Target, a GDP-mannose pyrophosphatase from Acidobacteriota (possibly one domain of it): MRSWRRHSSETLFRHRLFELRRELHASGEGGDRREALVLDAPRWVNIVPVLADGSVVLVRQWRFGIGAPTLELPGGMVEPGEEPALAAARELEEETGYRAGVLELLGEVEPNPAFLSNRCATYLASELVKIGEPAGDGWEEIVVETARREELSALVAAGEIRHALVVAALYLWEVAPRP

Starting design, a 73-residue minibinder: MPAIYRALRAVVRLYLRHRRPGDRLVIRFDRDDDGRPVLEVTVDIGSSRQRFRFDEEGPERMADAFARVLLDR

The site centers on a target strand running from Ala100 to Glu108. The binder's first strand pairs with it, while the binder's first helix reaches toward target Glu83 and Leu86. Each trial makes substitutions in the parent, the best binder so far. All structures and binding outcomes are computed estimates, not measurements.

## Trial 1

Binder Val12 grazes target Glu83, Leu105 and Tyr123, Ile27 pairs with target Leu103, and Arg28 forms a salt bridge with target Glu127. How does the Val12Met, Ile27Met, Arg28Lys variant compare with the parent?

Its predicted binding is far behind. Met12 packs against target Leu105, Met27 adds target Ala85 and Tyr123, and Lys28 keeps the bridge. The contacts do not explain the loss, though flexible methionines may cost more to order.

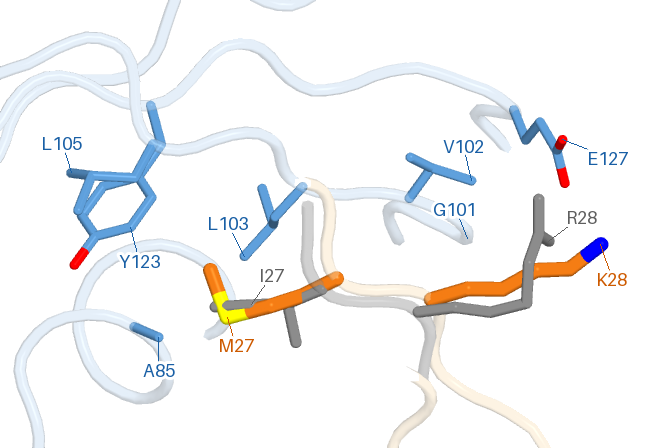
Ile27Met and Arg28Lys by target Leu103, Tyr123 and Glu127, with old side chains gray, new ones orange and target residues blue. In every panel, a dashed line is a polar contact in that particular model; some don't hold up in repeat predictions, and the text doesn't count them.

## Trial 2

Binder Leu8 and Arg9 lie against target Glu83, and Ile27 pairs with target Leu103. Would Leu8Pro, Arg9Met and Ile27Met make binding weaker or stronger?

Much weaker, by prediction. Pro8 only brushes Glu83, Met9 still rests on it, and Met27 again reaches target Ala85 and Tyr123. Proline lacks a backbone amide hydrogen and may disrupt the helix.

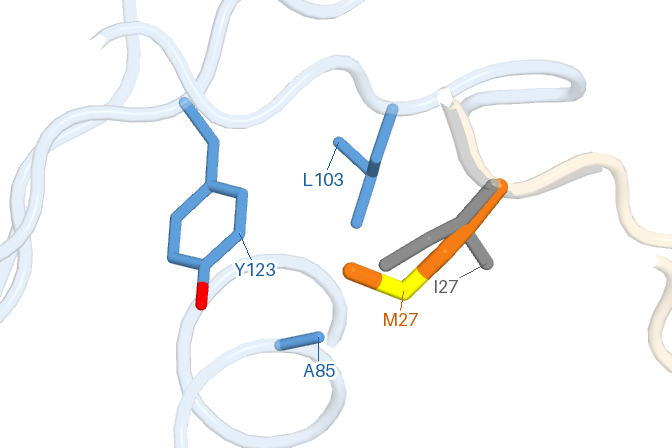
Ile27Met beside target Ala85, Leu103 and Tyr123.

## Trial 3

Binder Arg19 hydrogen-bonds to the backbone of target Leu106, Arg24 bridges to target Glu104, and Leu25 pairs with target Leu105. Do Arg19Ser, Arg24His and Leu25Glu impair binding?

Yes, predicted binding falls sharply, and no reliable complex emerges. Serine and histidine probably lack the arginines' reach, while Glu25 brings negative charge to an already acidic site.

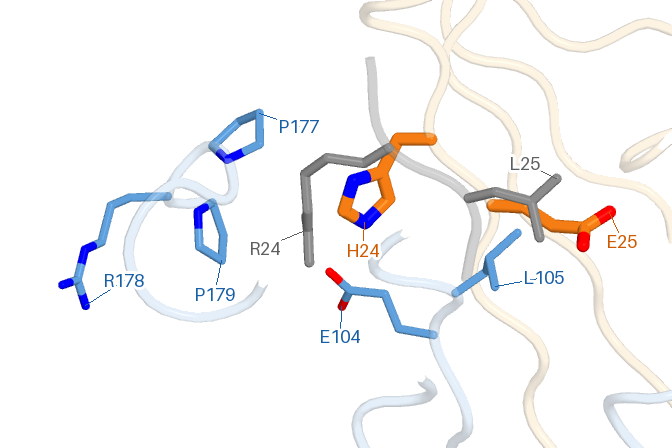
Arg24His and Leu25Glu near target Glu104, Leu105 and Pro177.

## Trial 4

Binder Tyr5 rests on target Leu86, Leu16 on target Leu105 and Glu108, and Val26 on target Glu104. How does the Tyr5Trp, Leu16Phe, Val26Leu variant stack up?

It falls far behind in modelled binding. The larger side chains keep those neighbors and add target Glu83, Gly107 and Val102, respectively. The extra bulk may strain the fit, but the contacts show no clear cause.

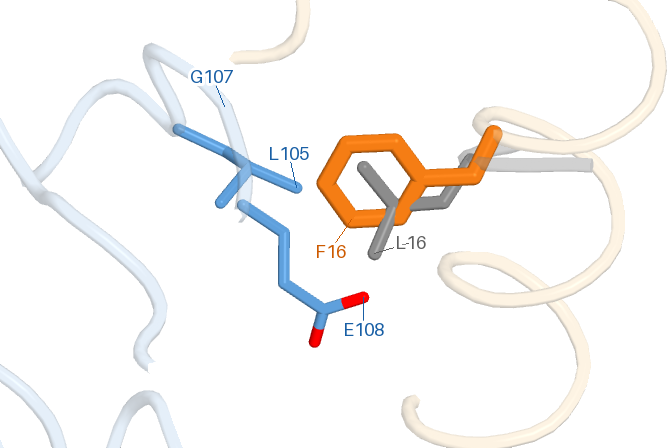
Leu16Phe beside target Leu105, Gly107 and Glu108.

## Trial 5

Binder Gly22 grazes target Pro177, Leu25 pairs with target Leu105, and Phe29 pairs with target Gly101 while packing against Leu103. With Gly22Phe, Leu25Gln and Phe29His, is binding weaker or stronger?

It is expected to be much weaker, and the binder's placement becomes uncertain. Both ends of the paired strand turn more polar, which probably suits the target's leucines poorly. The loop may also miss glycine's flexibility.

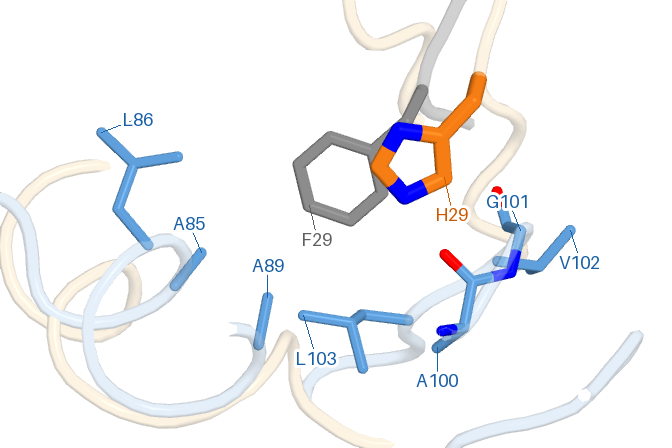
Phe29His near target Leu86, Ala89 and Leu103, with the variant laid onto the parent's pose.

## Trial 6

Binder Leu8 touches target Glu83, Leu16 covers target Leu105 and Glu108, and Asp23 skims target Pro177. Do Leu8Gln, Leu16Phe and Asp23Glu hurt binding?

Yes, severely in the prediction, which yields no dependable binding geometry. Replacing both leucines may upset how the helix sits on the target, though no single substitution can be blamed.

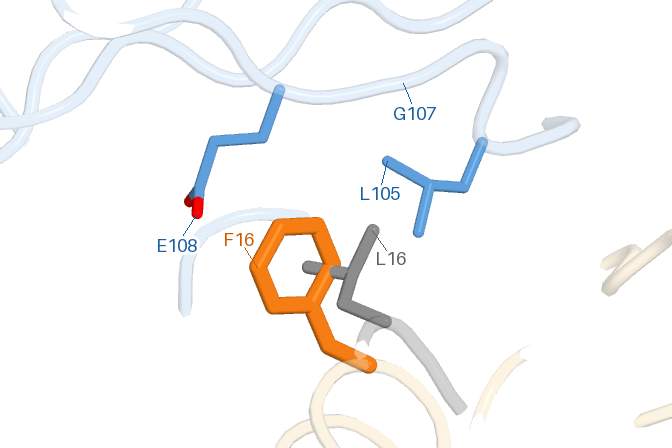
Leu16Phe with target Leu105, Gly107 and Glu108.

## Trial 7

Binder Tyr5 contacts target Leu86, Leu16 contacts target Leu105 and Glu108, and Arg28 reaches target Val102 and Glu127. Where does the Tyr5Trp, Leu16Lys, Arg28Phe variant stand against the parent?

Far behind in computed binding, with no trustworthy pose. Phenylalanine cannot form the salt bridge to Glu127. Lysine might seem suited to Glu108, but would probably also put charge against nonpolar Leu105.

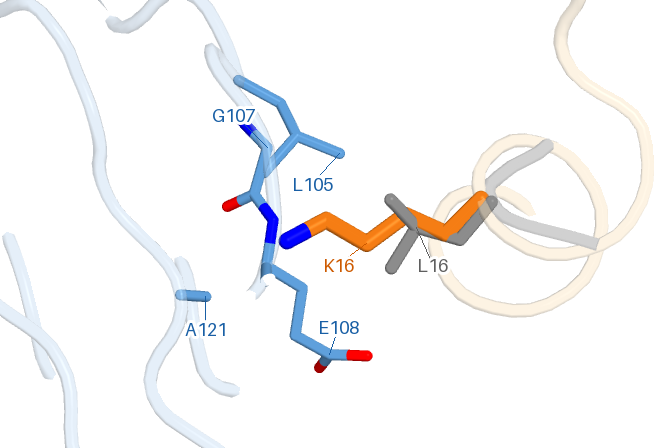
Leu16Lys near target Leu105 and Glu108, with the variant superimposed on the parent's pose.

## Trial 8

Binder Tyr5 lies on target Leu86. Arg24 and Val26 meet target Glu104, and Arg24 also leans on target Pro177 and Pro179. Would Tyr5Val, Arg24Ser and Val26Ala weaken or strengthen binding?

They are predicted to weaken it. Val5 makes only glancing contacts, while Ala26 still packs against Glu104. Ser24 loses both the salt bridge and the proline packing, a plausible source of the decline.

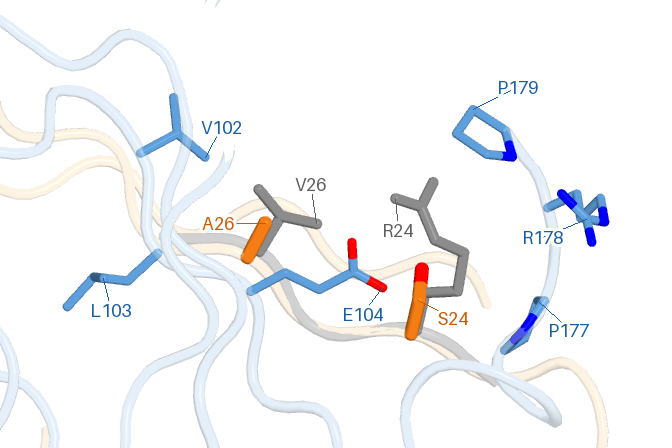
Arg24Ser and Val26Ala by target Glu104, Pro177 and Pro179.

## Trial 9

Binder Arg13 in the first helix, Glu40 in the second strand and Ala65 in the second helix have no lasting target contact. Do Arg13Glu, Glu40Arg and Ala65Glu impair binding?

No, predicted binding is about level, and the parent is kept. The new residues make no lasting contact either, which probably explains why such large changes in charge are tolerated.

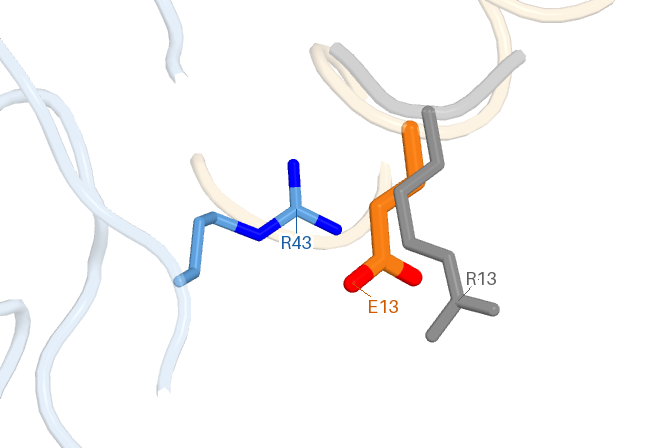
Arg13Glu shown with target Arg43.

## Trial 10

Binder Tyr5 packs against target Leu86, Arg28 against target Val102 while bridging to Glu127, and Phe29 against target Leu103. How does the Tyr5Gly, Arg28Gln, Phe29Leu variant compare?

It trails badly in predicted binding. Gly5 loses Leu86, and neutral Gln28 loses the bridge and merely skims Val102. Leu29 retains its packing and backbone pairing. The lost bridge and glycine's tendency to loosen helices are likely contributors.

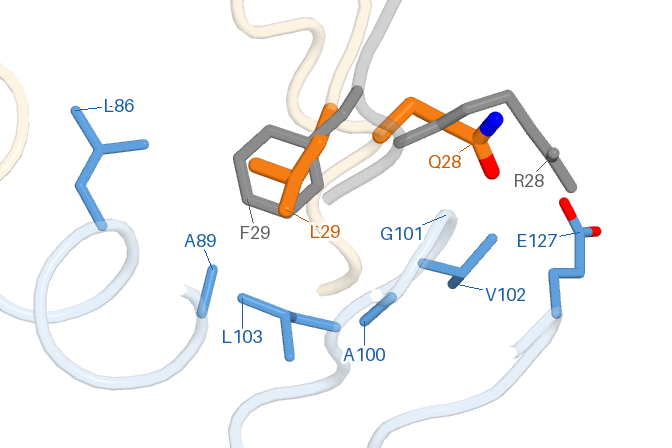
Arg28Gln and Phe29Leu near target Val102, Leu103 and Glu127.

## Trial 11

Binder Arg13 has no steady partner, Asp23 grazes target Pro177, and Phe29 meets target Gly101 and Leu103. Would the Arg13Glu, Asp23Glu, Phe29Val variant bind more weakly or more strongly?

Much more weakly, the model suggests. Glu13 gains a salt bridge with target Arg43, and Glu23 still grazes Pro177. Val29 keeps its backbone pairing but loses Leu103, and binder Arg28 slips off target Val102. Since Arg13Glu was tolerated in trial 9, the smaller residue at 29 is the leading suspect.

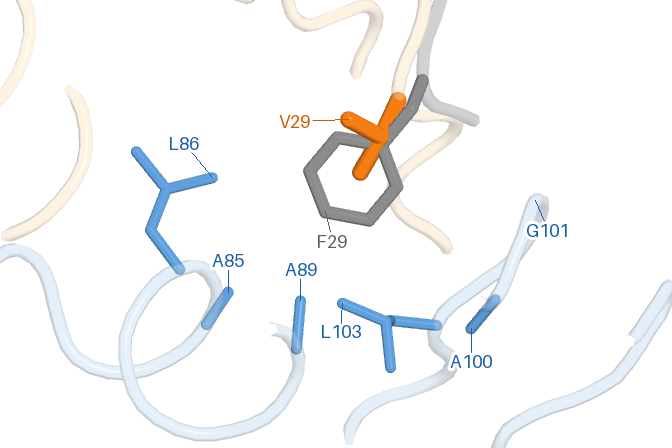
Phe29Val near target Leu86, Gly101 and Leu103.

## Trial 12

Binder Arg9 rests on target Glu83, Arg13 has no steady partner, and Phe29 rests on target Leu103. Do Arg9Leu, Arg13Tyr and Phe29Arg harm binding?

Yes, the predicted loss is large. Leu9 adds target Pro84, Tyr13 finds no partner, and binder Leu39 reaches target Leu86. Arg29 gains a hydrogen bond to the backbone of target Ala100, but loses Leu103 and approaches target Arg99. Lost nonpolar packing and charge repulsion probably outweigh the gains.

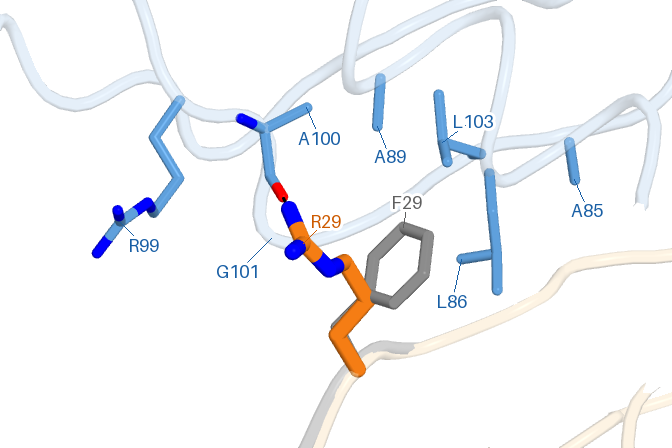
Phe29Arg near target Arg99, Ala100 and Leu103.

## Trial 13

Binder Leu8 meets target Glu83, Ile27 pairs with target Leu103, and Arg28 bridges to target Glu127. How does the Leu8Val, Ile27Val, Arg28Tyr variant fare against the parent?

It lags far behind in modelled binding, with no convincing placement. Tyrosine cannot supply the bridge's positive charge, and the shorter valines may leave gaps in the packing.

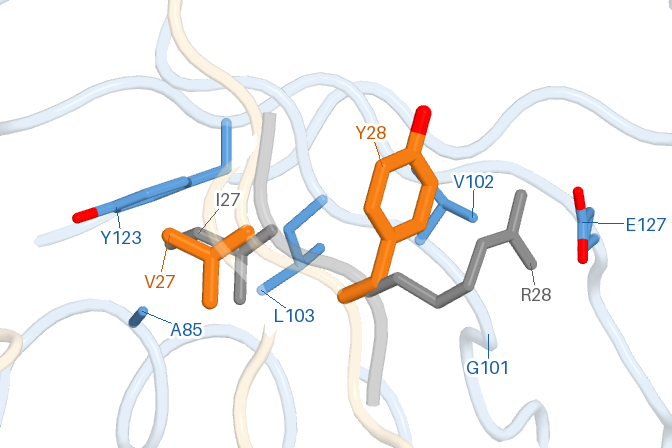
Ile27Val and Arg28Tyr near target Leu103 and Glu127, with the variant laid onto the parent's pose.

## Trial 14

Binder Leu8 touches target Glu83, Arg13 lacks a regular partner, and Leu16 spans target Leu105 and Glu108. Would Leu8Ala, Arg13Lys and Leu16Ile give weaker or stronger binding?

Far weaker binding is expected. Ala8 scarcely reaches Glu83, Lys13 remains unpartnered, Ile16 loses Glu108, and binder Arg28 leaves target Val102. Leucine's shape, beyond its nonpolar character, may matter along this helix.

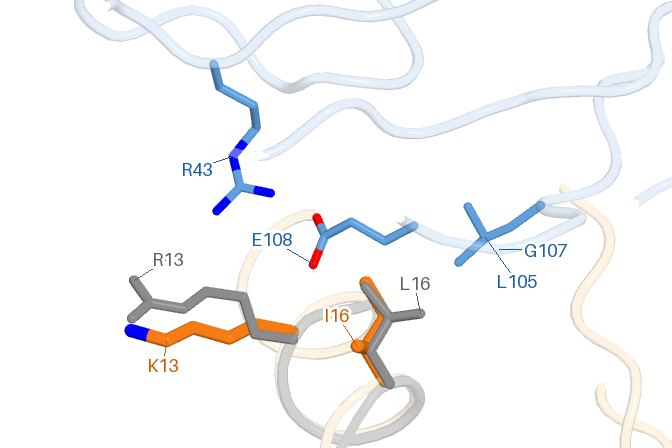
Arg13Lys and Leu16Ile with target Arg43, Leu105 and Glu108.

## Trial 15

Binder Tyr5 lies against target Leu86 and Leu8 against target Glu83, while Gly22 skims target Pro177. Do Tyr5Phe, Leu8Tyr and Gly22Met impair binding?

Yes, heavily, according to the prediction. Phe5 loses steady contact, although Tyr8 keeps Glu83, Met22 packs against Pro177, and binder Arg9 gains a bridge to Glu83. The bulkier Tyr8 may shift the helix, or the loop may need glycine; the contacts do not settle it.

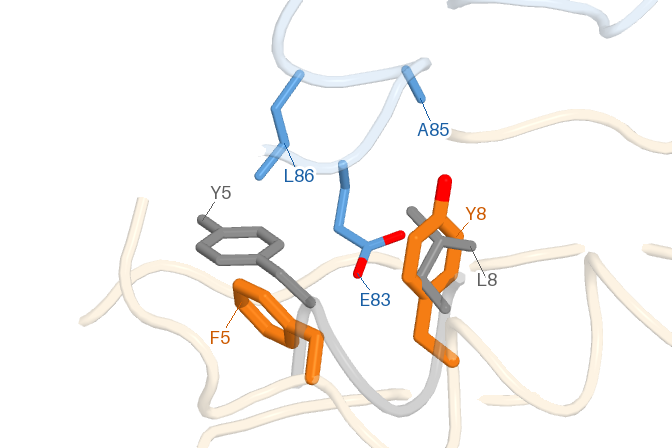
Tyr5Phe and Leu8Tyr by target Glu83, Ala85 and Leu86.

## Trial 16

Binder Arg9 lies against target Glu83, while Ile45 in a loop and Gln50 in the third strand make no steady target contact. How does the Arg9Tyr, Ile45Leu, Gln50His variant stack up?

It comes out ahead in predicted binding and becomes the parent, carrying all three substitutions forward. Tyr9 packs against target Pro84 and hydrogen-bonds to target Arg43. Binder Arg13 now bridges to target Glu108, despite nearing target Arg119. Leu45 and His50 remain off the interface. Tyrosine's ring and hydroxyl plausibly suit a proline and an arginine, though its effect is not isolated.

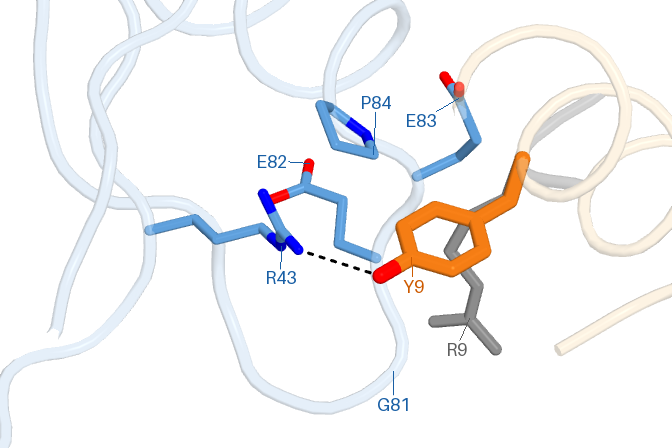
Arg9Tyr among target Arg43, Glu83 and Pro84.

## Trial 17

In the new parent, Tyr9 meets target Arg43 and Pro84, Tyr15 rests on target Leu105, and Glu40 has no steady target partner. Would Tyr9Arg, Tyr15Trp and Glu40Arg weaken or strengthen binding?

They weaken predicted binding greatly. Arg9 returns to target Glu83, and binder Arg13 loses its bridge to target Glu108. Trp15 stays on Leu105, now joined by binder Leu25, and Arg40 stays clear. Glu40Arg was tolerated in trial 9, so suspicion falls on losing Tyr9 and perhaps on tryptophan's bulk.

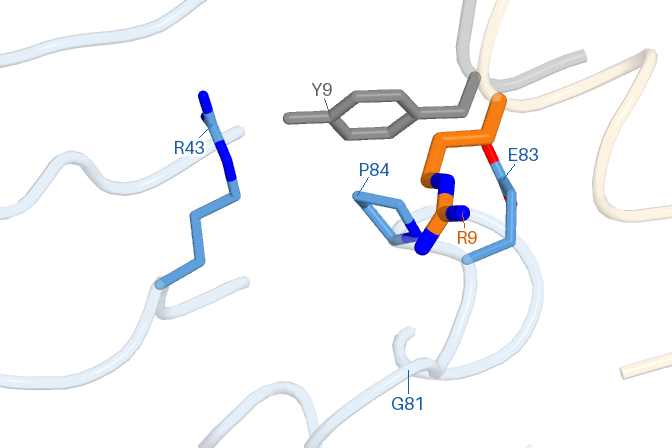
Tyr9Arg by target Arg43, Glu83 and Pro84.

## Trial 18

The parent's Tyr5 packs against target Glu83 and Leu86, while Ile4 and Ala10 have no lasting target contact. Do Ile4Lys, Tyr5Asp and Ala10Glu impair binding?

No, predicted binding improves, and all three are kept. Asp5 retains Leu86, binder Leu39 also reaches that residue, and Lys4 and Glu10 stay off the interface. These contacts offer little explanation, though the added charges might favor the helix. Tyrosine is evidently dispensable at position 5, so its replacement need not have caused the earlier losses.

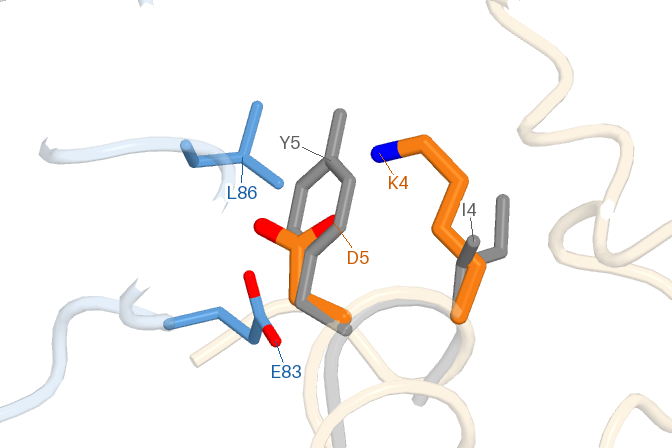
Ile4Lys and Tyr5Asp with target Glu83 and Leu86.

## What the target favors

The best design overall comes from trial 18: MPAKDRALYEVVRLYLRHRRPGDRLVIRFDRDDDGRPVLEVTVDLGSSRHRFRFDEEGPERMADAFARVLLDR

It carries Ile4Lys, Tyr5Asp, Arg9Tyr, Ala10Glu, Ile45Leu and Gln50His. Its interface is modelled with confidence, and it is predicted to bind better than the starting design.

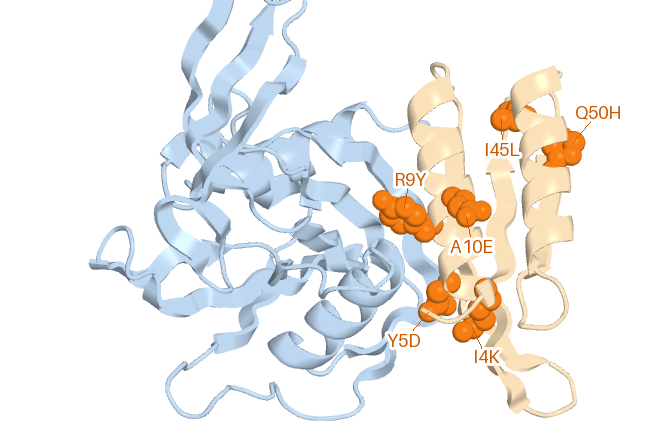
The final complex, with the target pale blue, the binder pale orange and side chains that differ from the start as orange spheres.

Because substitutions came in groups, individual preferences are inferences. The predictions favor keeping binder Leu25, Ile27 and Phe29 paired through their backbones with target Leu105, Leu103 and Gly101. Position 29 appears to want a large nonpolar ring, which in the final design packs against target Leu86, Ala89 and Leu103. Long, positive side chains suit positions 24 and 28, bridging to target Glu104 and Glu127, while binder Arg19 holds the backbone of target Leu106.

Along the binder's helix, the predictions favor Leu8 against target Glu83, with Tyr15 and Leu16 over target Leu105. Tyr9 keeps its packing on target Pro84 in the final design, though its hydrogen bond to target Arg43 is no longer seen, and binder Arg13 keeps its bridge to target Glu108. Position 5 can be small and charged, as can be seen with aspartate, and positions off the interface, such as 4 and 10, accept charge.

The predictions argue against removing the strand's positive charges, putting polar residues at 25 or 29, shrinking Phe29, replacing the helix's contacting leucines, or adding bulk simply to touch more of the target.